The surface that the binder covered on the hydrogenase maturation factor HypA of Moorella thermoacetica comprised a helix at the start of the chain, a strand near its end and several neighbouring loops. The binder was a minibinder of 87 residues. All structures and effects described here were computed rather than measured, and real binding may differ.

Target sequence: MHELALTAELLRLLENNAREKGIKHIKRVKLVIGALSSVLPEAVEFSFNTLKEGPLFEDAKLEIEEKPVRIRCRDCMAEKAVDHFYPLCPSCGSGRVSIIEGKEFYIDFYEGE

Starting binder sequence: MSRPELRRYLVMVLDPDTGELLAMLWVDAEEVGPNEYRITRAELAHASASAERIRAALRRRKERGDHDLPGLPGLTADQLDFLAEHV

Computed backbone of the complex, before any changes:
């Protein structure tokens, strides 16, 4: 788990981009975190509030969207959101199942003035 | 109120044998299909190993067909090569 270092890099990226755009106060930051990304949302939230400082971030709110694991069967093309990865297709029993959602981690956007 | 577009994926390069974090990269990518991405930019965010070691880890993943890195799944061999150029 590397949420503290990850959050430090997030804050640095936001600061650099805000400087380029002339933004003085960030109001909202939107992150998307997949259930299988190996990143814990609660740890990111804690790290964000611990590490943020200065006028750019004083009013900043972190919004996290958690994406579930989605799988798709390559034989019958069924798609399903699941609580965890399951290696067999629930519709046809095929072993040709892949994860199509849930491994991502990204900044979606931020807002400021 | 301004909303700069800053969609950036954070990709973690882990040592495929030990699981050690070697690097993090910010990646600009557009999803063009389920589990299929077009990468337009990559930038090293953090390195905790030498560039040579990071590139070796990416090369080993490519050789093993183990292309999925935490943060951005569905990477191709060419995309792993692209990431290696930015280390």
């Amino acid at each position: 788990m590397h949420e503290l270092a990850l959050t430090a890099e997030l804050l640095r990226l936001l600061e650099n981009n805000a400087r380029e755009k002339g933004i003085k106060h960030i109001k909202r930051v939107k992150l998307v975190i997949g259930a299988l990304s190996s990143v814990l949302p609660e740890a990111v939230e804690f790290s964000f509030n611990t590490l943020k400082e200065g006028p750019l971030f004083e009013d900043a709110k972190l919004e996290i969207e958690e994406k579930p694991v989605r799988i798709r069967c390559r034989d019958c093309m069924a798609e399903k959101a699941v609580d965890h990865f399951y290696p067999l297709c629930p519709s046809c029993g095929s072993g040709r199942v892949s994860i199509i959602e849930g491994k991502e981690f990204y900044i979606d956007f931020y807002e400021g003035e | 109120m301004s909303r700069p577009e800053l969609r950036r994926y954070l990709v973690m390069v882990l040592d495929p044998d030990t699981g050690e974090l070697l690097a993090m990269l910010w990646v600009d990518a557009e999803e063009v299909g389920p589990n299929e991405y077009r990468i337009t930019r990559a930038e090293l965010a953090h390195a905790s190993a030498s560039a040579e070691r990071i590139r070796a880890a990416l090369r080993r993943r490519k050789e093993r067909g183990d292309h999925d890195l935490p943060g951005l799944p569905g990477l191709t061999a060419d995309q792993l090569d692209f990431l290696a150029e930015h280390v």

Each design was made from, and compared with, the best binder up to that point, called the parent.

The predicted effect on affinity of mutating proline 4 to isoleucine and leucine 10 to alanine was beneficial. In the binder's first strand, Ile4 kept proline's packing against target Lys21 and Tyr110, lost that against Ile23, and added a backbone hydrogen bond to Tyr110. Proline lacks an amide hydrogen, so its removal plausibly extended strand pairing, and further backbone bonds did appear with target Asp108 and Ile107. In the second strand, Ala10 still held target Phe105 but no longer reached target Leu6. The two contributions could not be separated, and both mutations were carried forward.

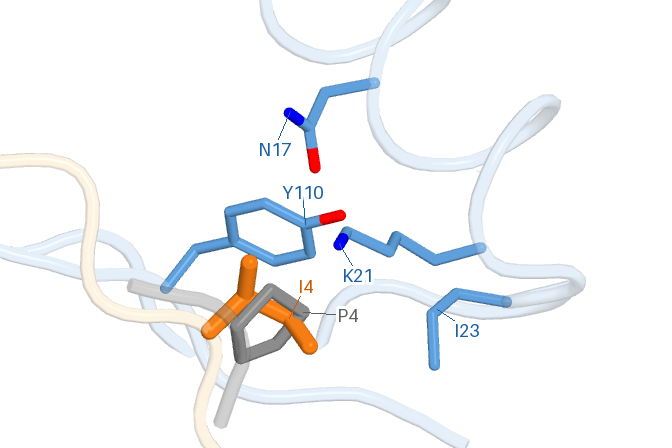
Proline 4 to isoleucine near target Lys21, Ile23 and Tyr110, with the old side chain gray, the new one orange and target residues blue. Dashes in these pictures mark polar contacts in a single prediction; the text counts only contacts that most of the models share.

Mutating methionine 1 to tyrosine and alanine 10 to tyrosine sharply lowered predicted affinity. The terminal Tyr1 hydrogen-bonded to target Glu111 but gave up methionine's contacts with Lys27 and Gly112. Tyr10 reached target Leu6, while binder Ala45 and His46 lost their packing on target Glu9. A large ring at position 10 may have crowded the target helix, although either mutation could have been responsible.

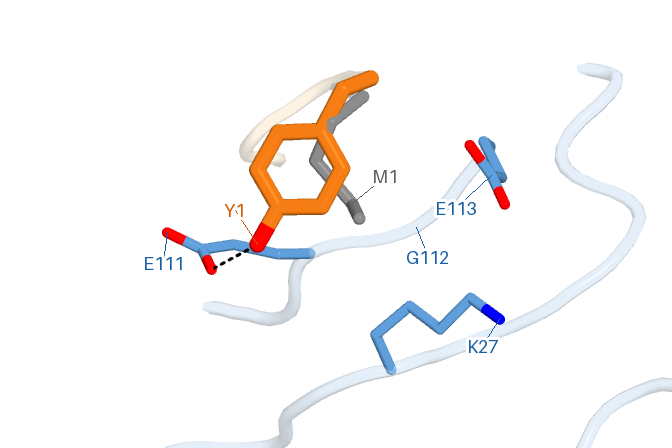
Methionine 1 to tyrosine, with target Lys27, Glu111 and Gly112.

Relative to the parent, the computed binding outcome for alanine 45 to asparagine with proline 70 to glutamine was a loss. Asn45, in the fourth strand, added a hydrogen bond to its contact with target Glu9. Gln70, replacing a loop residue that had only grazed the target, bonded to the backbone of target Leu36 and Ser37. These bonds may not have repaid the cost of shedding water, and the salt bridge from binder Asp68 to target Lys103 disappeared.

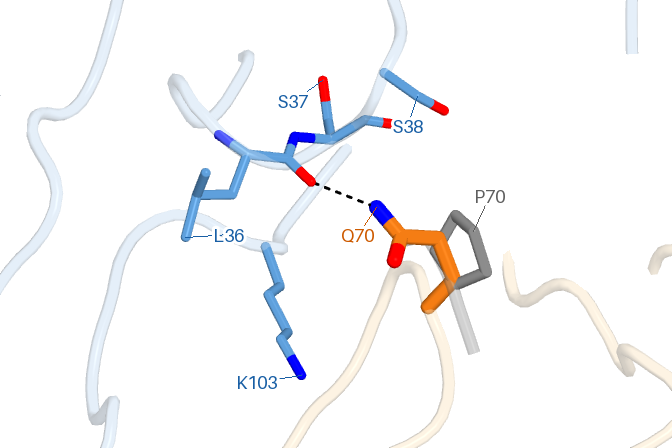
Proline 70 to glutamine, with target Leu36, Ser37 and Ser38.

Methionine 24 to proline with proline 70 to lysine had an unfavorable effect on modelled binding. Position 24, in the third strand, moved its contacts from target Ala5 and Leu6 to Leu6 and Glu9, and Lys70 gained a hydrogen bond to target Ser38. Proline fits poorly within a sheet, and may have unsettled the strand facing the target helix.

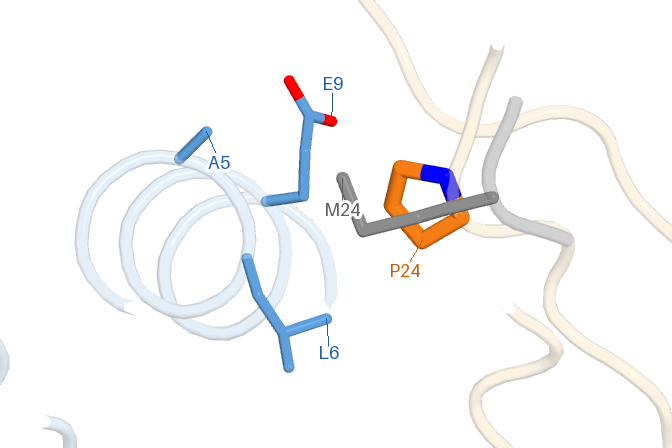
Methionine 24 to proline, with target Ala5, Leu6 and Glu9.

The design carrying methionine 12 to asparagine and histidine 46 to tyrosine was dropped, as it was predicted to bind worse. Tyr46, in the fourth strand, retained histidine's contact with target Glu9 and added packing on Ala5 and a hydrogen bond to His2. Position 12 made little contact before or after, and binder Ala45 left target Glu9. These contacts offered no clear explanation for the decline.

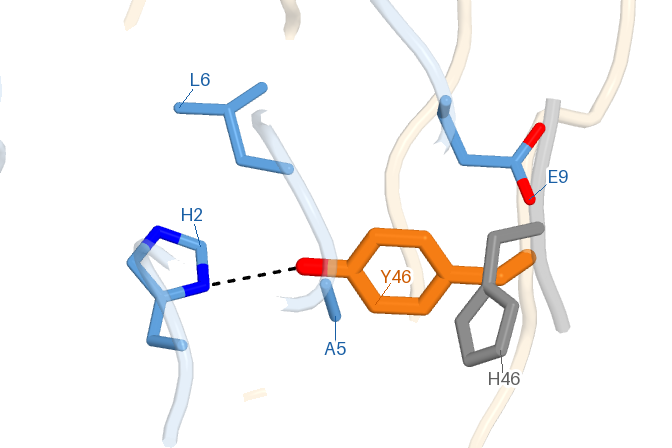
Histidine 46 to tyrosine, with target His2, Ala5 and Glu9.

The expected effect on affinity of leucine 21 to glutamine with tryptophan 26 to alanine was strongly detrimental. From the third strand, Trp26 had spanned Glu9, Leu10 and Leu13 of the target helix and Ile107 of the target strand, whereas alanine scarcely reached Leu13. The loop residue Gln21 exchanged packing on target His2 for hydrogen bonds to target Met1 and Ser38. The likelier cause was the removal of the indole ring from a largely hydrophobic patch.

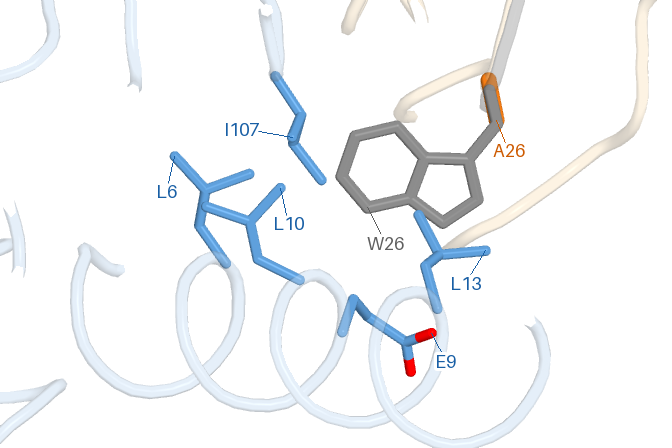
Tryptophan 26 to alanine, with target Glu9, Leu10, Leu13 and Ile107.

Changing tryptophan 26 to aspartate and asparagine 35 to tyrosine greatly reduced predicted affinity. The binder could not be placed reliably, so its new contacts were unknown. In the parent, the loop residue Asn35 had touched target Ile100 and bonded to the backbone of Ile99. A carboxylate would be a poor match for the nonpolar surface that Trp26 had covered, though the bulk of Tyr35 may also have mattered.

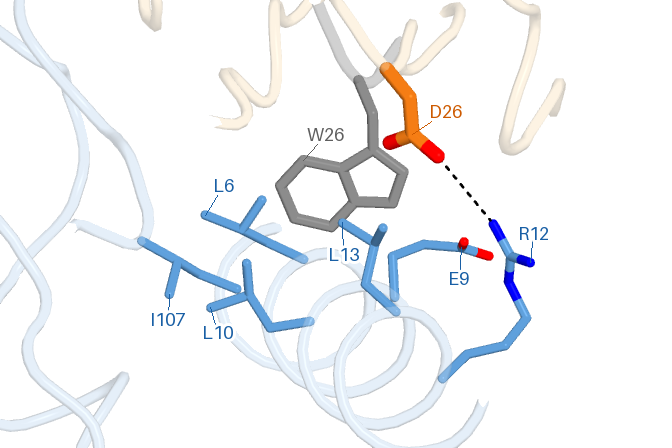
Tryptophan 26 to aspartate, with target Glu9, Leu10, Leu13 and Ile107.

For serine 2 to lysine with isoleucine 4 to valine, the predicted binding outcome was essentially a tie with the parent. Lys2 kept the backbone bond to target Gly112 and added contact with Ile23. Val4 reproduced isoleucine's packing on target Lys21 and Tyr110 and its backbone bond, suggesting that either β-branched residue suited this strand. Neither mutation was retained.

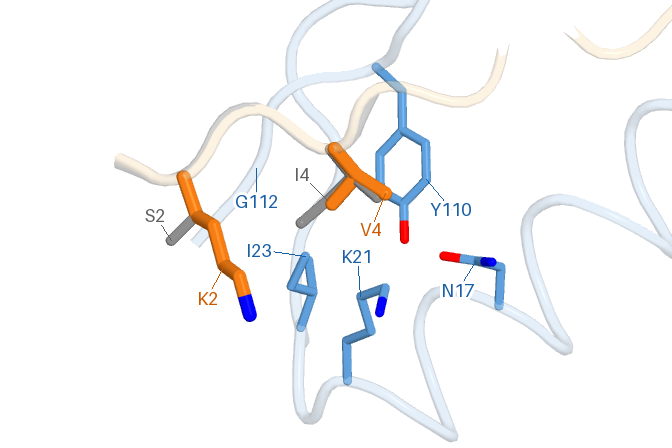
Serine 2 to lysine and isoleucine 4 to valine, with target Lys21, Ile23, Tyr110 and Gly112.

Arginine 7 to valine, paired with leucine 72 to glutamine, was unfavorable for computed binding. Arg7, in the second strand, had lain against target Tyr106, formed backbone bonds with Ile107 and Asp108, and made a salt bridge to Asp108. Valine only brushed these residues. Loop position 72 stayed at the fringe of target Lys103, so the contacts pointed toward position 7 as the cause.

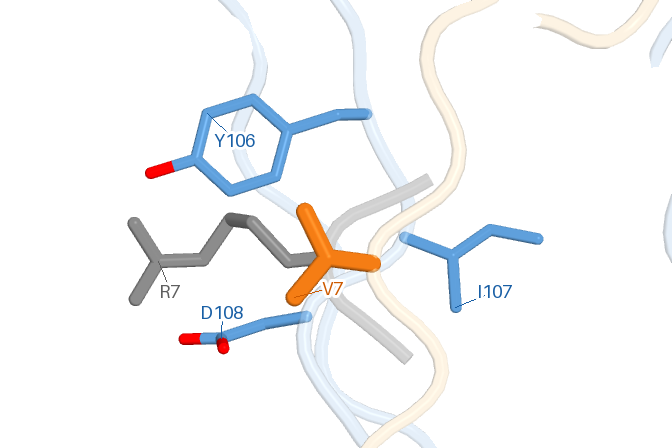
Arginine 7 to valine, with target Tyr106, Ile107 and Asp108.

The modelled effect on affinity of isoleucine 4 to leucine with tyrosine 9 to leucine was severely detrimental. Leu4 preserved isoleucine's contacts and added target Ile23. In the second strand, Tyr9 had covered target Glu104 and Tyr106, but Leu9 reached only Tyr106. Binder Asp68 and Pro73 also lost their hold on target Lys103. This end of the interface may have loosened, but the size of the loss was not fully explained.

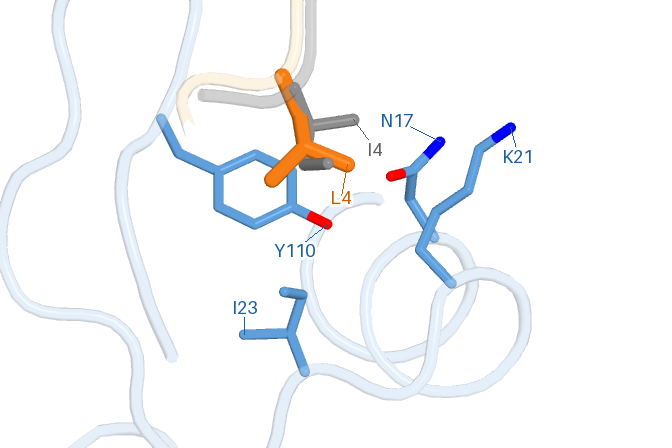
Isoleucine 4 to leucine, with target Lys21, Ile23 and Tyr110.

The design with tyrosine 9 to serine and asparagine 35 to phenylalanine was discarded, with far weaker binding predicted. Ser9 gave up the ring's packing on target Glu104 and Tyr106, and binder Arg7 also left Tyr106. Phe35 lay against target Glu104, whereas asparagine had met Ile99 and Ile100. This suggested a shift in how the binder sat, which could not be assigned to either mutation alone.

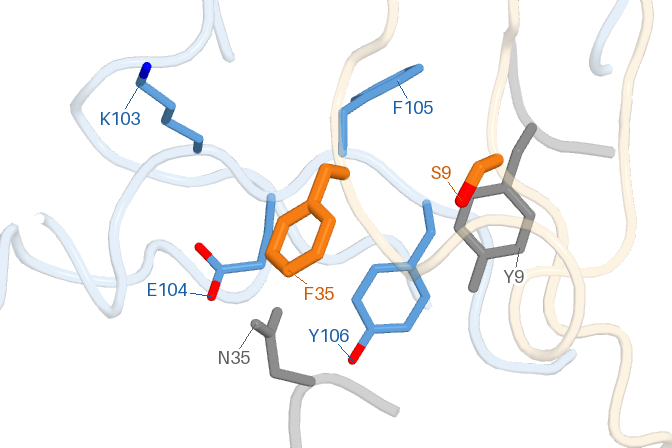
Tyrosine 9 to serine and asparagine 35 to phenylalanine near target Glu104, Phe105 and Tyr106, with the old binder superimposed on the new pose.

Mutating methionine 1 to serine and leucine 6 to serine lowered expected affinity. Ser1 lost the packing on target Lys27, Glu111 and Gly112. Binder Leu6, between the first two strands, had rested on target Ile107 and Tyr110 and bonded to the backbone of Asp108, whereas serine made only glancing contact. Binder Arg7 lost its backbone bonds too, so hydrophobic packing at position 6 may have helped keep the strands paired.

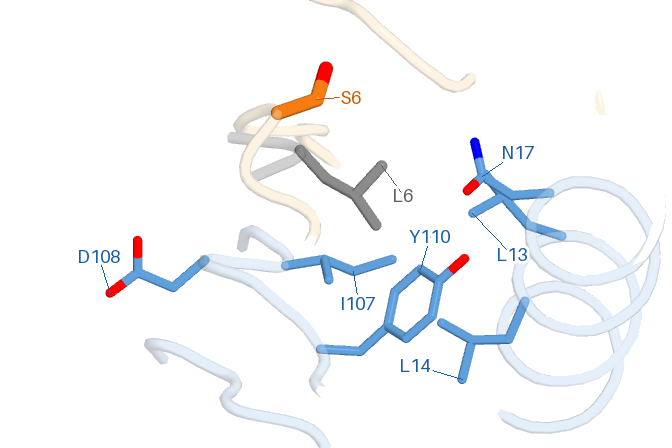
Leucine 6 to serine, with target Ile107, Asp108 and Tyr110.

Against the parent, the computed binding outcome for methionine 24 to phenylalanine with histidine 46 to lysine was about even. Phe24 packed against target Leu6 and Glu9, where methionine had met Ala5 and Leu6. Lys46 touched target Glu9 as histidine had, without forming a salt bridge. Similar coverage of the helix was consistent with the result, and the parent was kept.

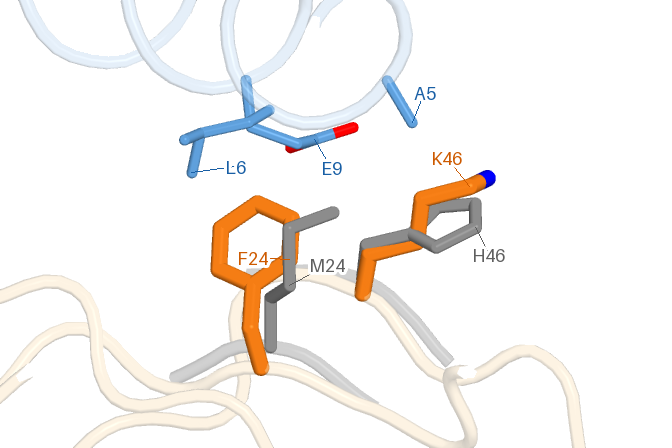
Methionine 24 to phenylalanine and histidine 46 to lysine, with target Ala5, Leu6 and Glu9.

Leucine 21 to proline with proline 70 to phenylalanine had an unfavorable effect on predicted binding. Pro21 remained against target His2, and Phe70 turned a marginal contact into packing on target Leu6, Ser37 and Val39. However, binder Asp68 and Pro73 both disengaged from target Lys103. Accommodating the ring, or losing the rigidity of Pro70, may have disturbed that binder loop.

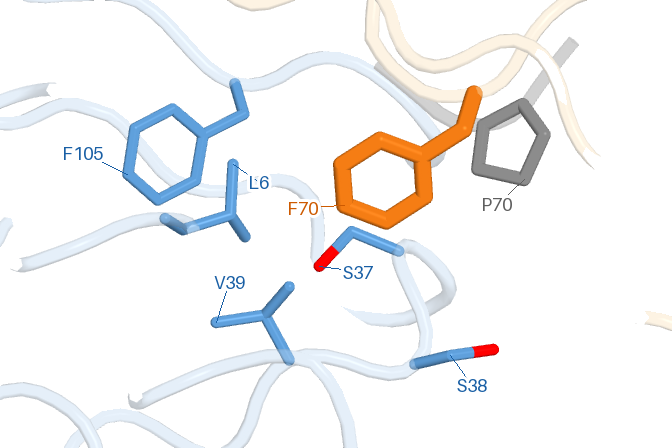
Proline 70 to phenylalanine, with target Leu6, Ser37 and Val39.

The design combining methionine 24 to phenylalanine with asparagine 35 to alanine was predicted to bind better and became the parent. Phe24 offered a larger, more rigid hydrophobic surface to the same target residues, Ala5 and Leu6. Ala35 kept the contact with target Ile100 but lost the hydrogen bond to Ile99. Elsewhere, binder Arg8 gained packing on target Ile107, and binder Met12 on target Val39. Since Phe24 had brought no gain alongside Lys46, the benefit may have depended on Ala35 or on the combination.

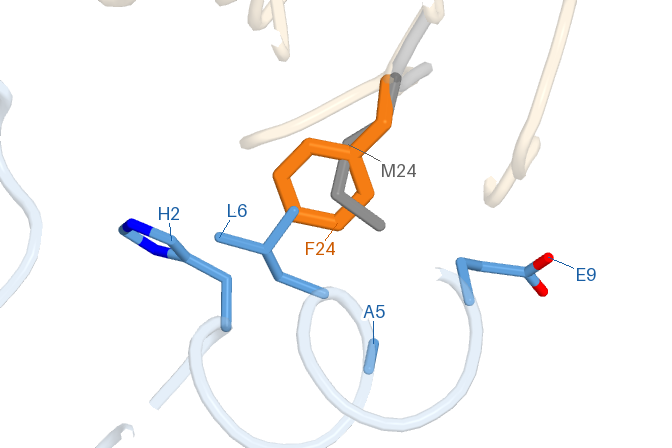
Methionine 24 to phenylalanine, with target Ala5, Leu6 and Glu9.

The expected effect on affinity of leucine 6 to methionine with tyrosine 9 to serine was negligible. Met6 kept leucine's contacts and extended to Leu13 and Asn17 of the target helix. Ser9 again lost the packing on target Glu104 and Tyr106, and binder Arg7 lost its backbone bonds. Methionine may have offset these losses, or Phe35 may have caused much of the earlier decline seen with Ser9. The parent remained unchanged.

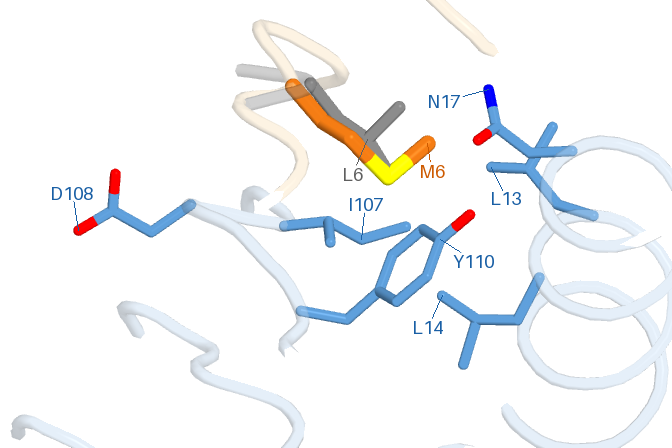
Leucine 6 to methionine, with target Leu13, Asn17, Ile107 and Tyr110.

Changing serine 2 to glutamate and histidine 46 to tyrosine left predicted affinity about the same, and neither mutation was kept. Glu2, like lysine before it, touched target Ile23 and preserved the backbone bond to Gly112, so charge seemed to matter little there. Tyr46 covered target Ala5 and Glu9, as histidine did in this parent. Its tolerance here hinted that Asn12 had contributed to the earlier loss with Tyr46.

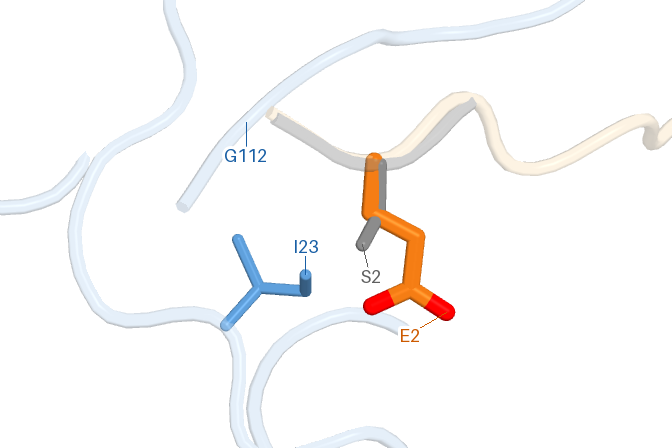
Serine 2 to glutamate, with target Ile23 and Gly112.

Compared with the parent, the modelled binding outcome for arginine 7 to lysine with arginine 8 to isoleucine was a gain, and both mutations were carried forward. Lys7 lost a hydrogen bond to target Tyr106 but kept the packing on it and the backbone bonds to Ile107 and Asp108. Ile8 still touched target Leu13 and bonded to the backbone of Ile107, though without arginine's packing there. The contacts did not explain the improvement. Possibly a nonpolar, strand-favoring residue suited the neighbourhood of Leu13 better than a charged one.

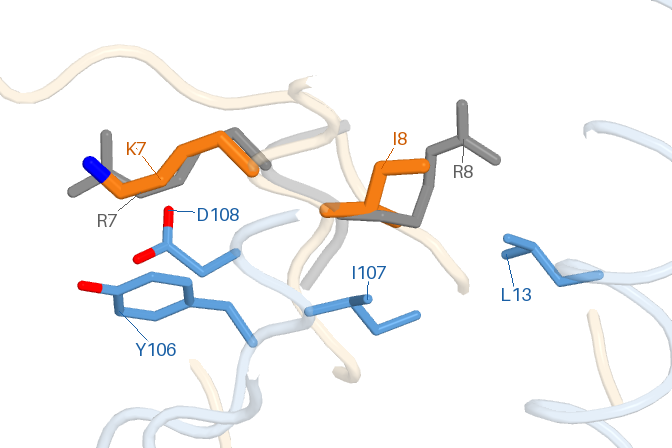
Arginine 7 to lysine and arginine 8 to isoleucine, with target Leu13, Tyr106, Ile107 and Asp108.

Glutamate 5 to lysine with proline 34 to glutamine was highly unfavorable for predicted binding. Glu5, in the first strand, had sat near the like-charged target Asp108, and the loop residue Pro34 had only skimmed target Arg72. Reversing the charge might have relieved repulsion, yet no dependable arrangement of the complex emerged. The cause remained uncertain, although Pro34 may have helped shape its loop.

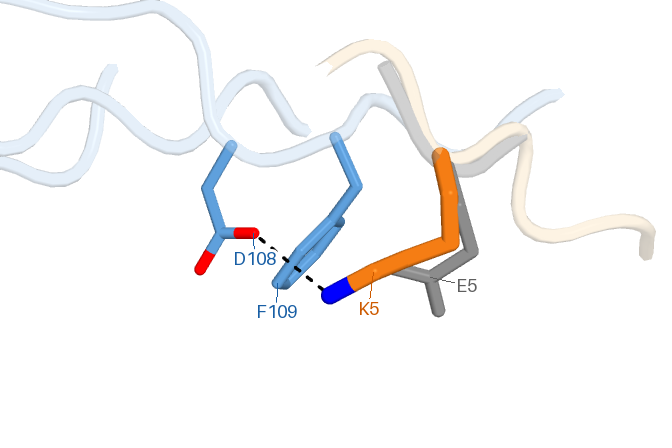
Glutamate 5 to lysine, with target Asp108 and Phe109.

The best design overall combined proline 4 to isoleucine, arginine 7 to lysine, arginine 8 to isoleucine, leucine 10 to alanine, methionine 24 to phenylalanine and asparagine 35 to alanine. It was predicted to bind far better than the starting binder, and its interface was modelled with confidence.

Final binder sequence: MSRIELKIYAVMVLDPDTGELLAFLWVDAEEVGPAEYRITRAELAHASASAERIRAALRRRKERGDHDLPGLPGLTADQLDFLAEHV

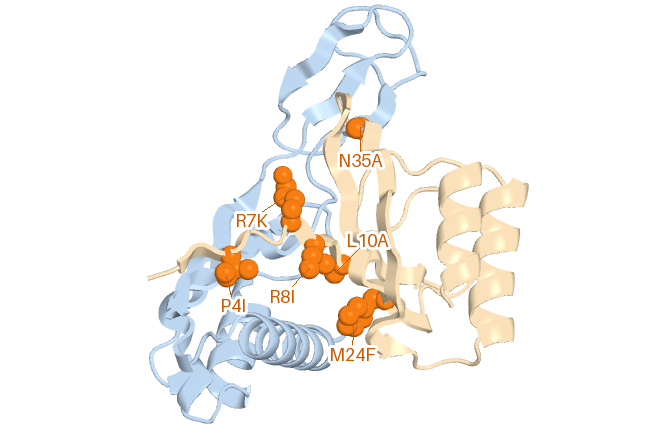
The whole final complex, with the target pale blue, the binder pale orange and the side chains that differ from the start as orange spheres.

Taken together, the predictions favored a binder whose residues 2 to 10 ran along the target strand, making backbone hydrogen bonds between target Phe105 and Gly112. Because mutations came in pairs, the preferences of single positions remained inferences. These were a β-branched residue at position 4, leucine or methionine at 6, a long basic side chain at 7, a hydrophobic one at 8 and a small one at 10. Tyrosine was the safest choice at 9, though not indispensable. Against the target helix, the predictions favored tryptophan at 26 and a large nonpolar residue at 24. Alanine suited position 35 beside target Ile100, while positions 2 and 46 tolerated variety.

The predictions disfavored designs that removed Trp26, shortened binder residues 6 or 7 to serine or valine respectively, placed proline in an interface strand, or put aromatic rings at 10 or 35. They also favored leaving binder Glu5, Met12 and Pro34 alone, and preserving the loop in which Asp68, Pro70, Gly71 and Pro73 met the target around Lys103. Every design that replaced Pro70 gained contacts at that position and was still predicted to bind worse.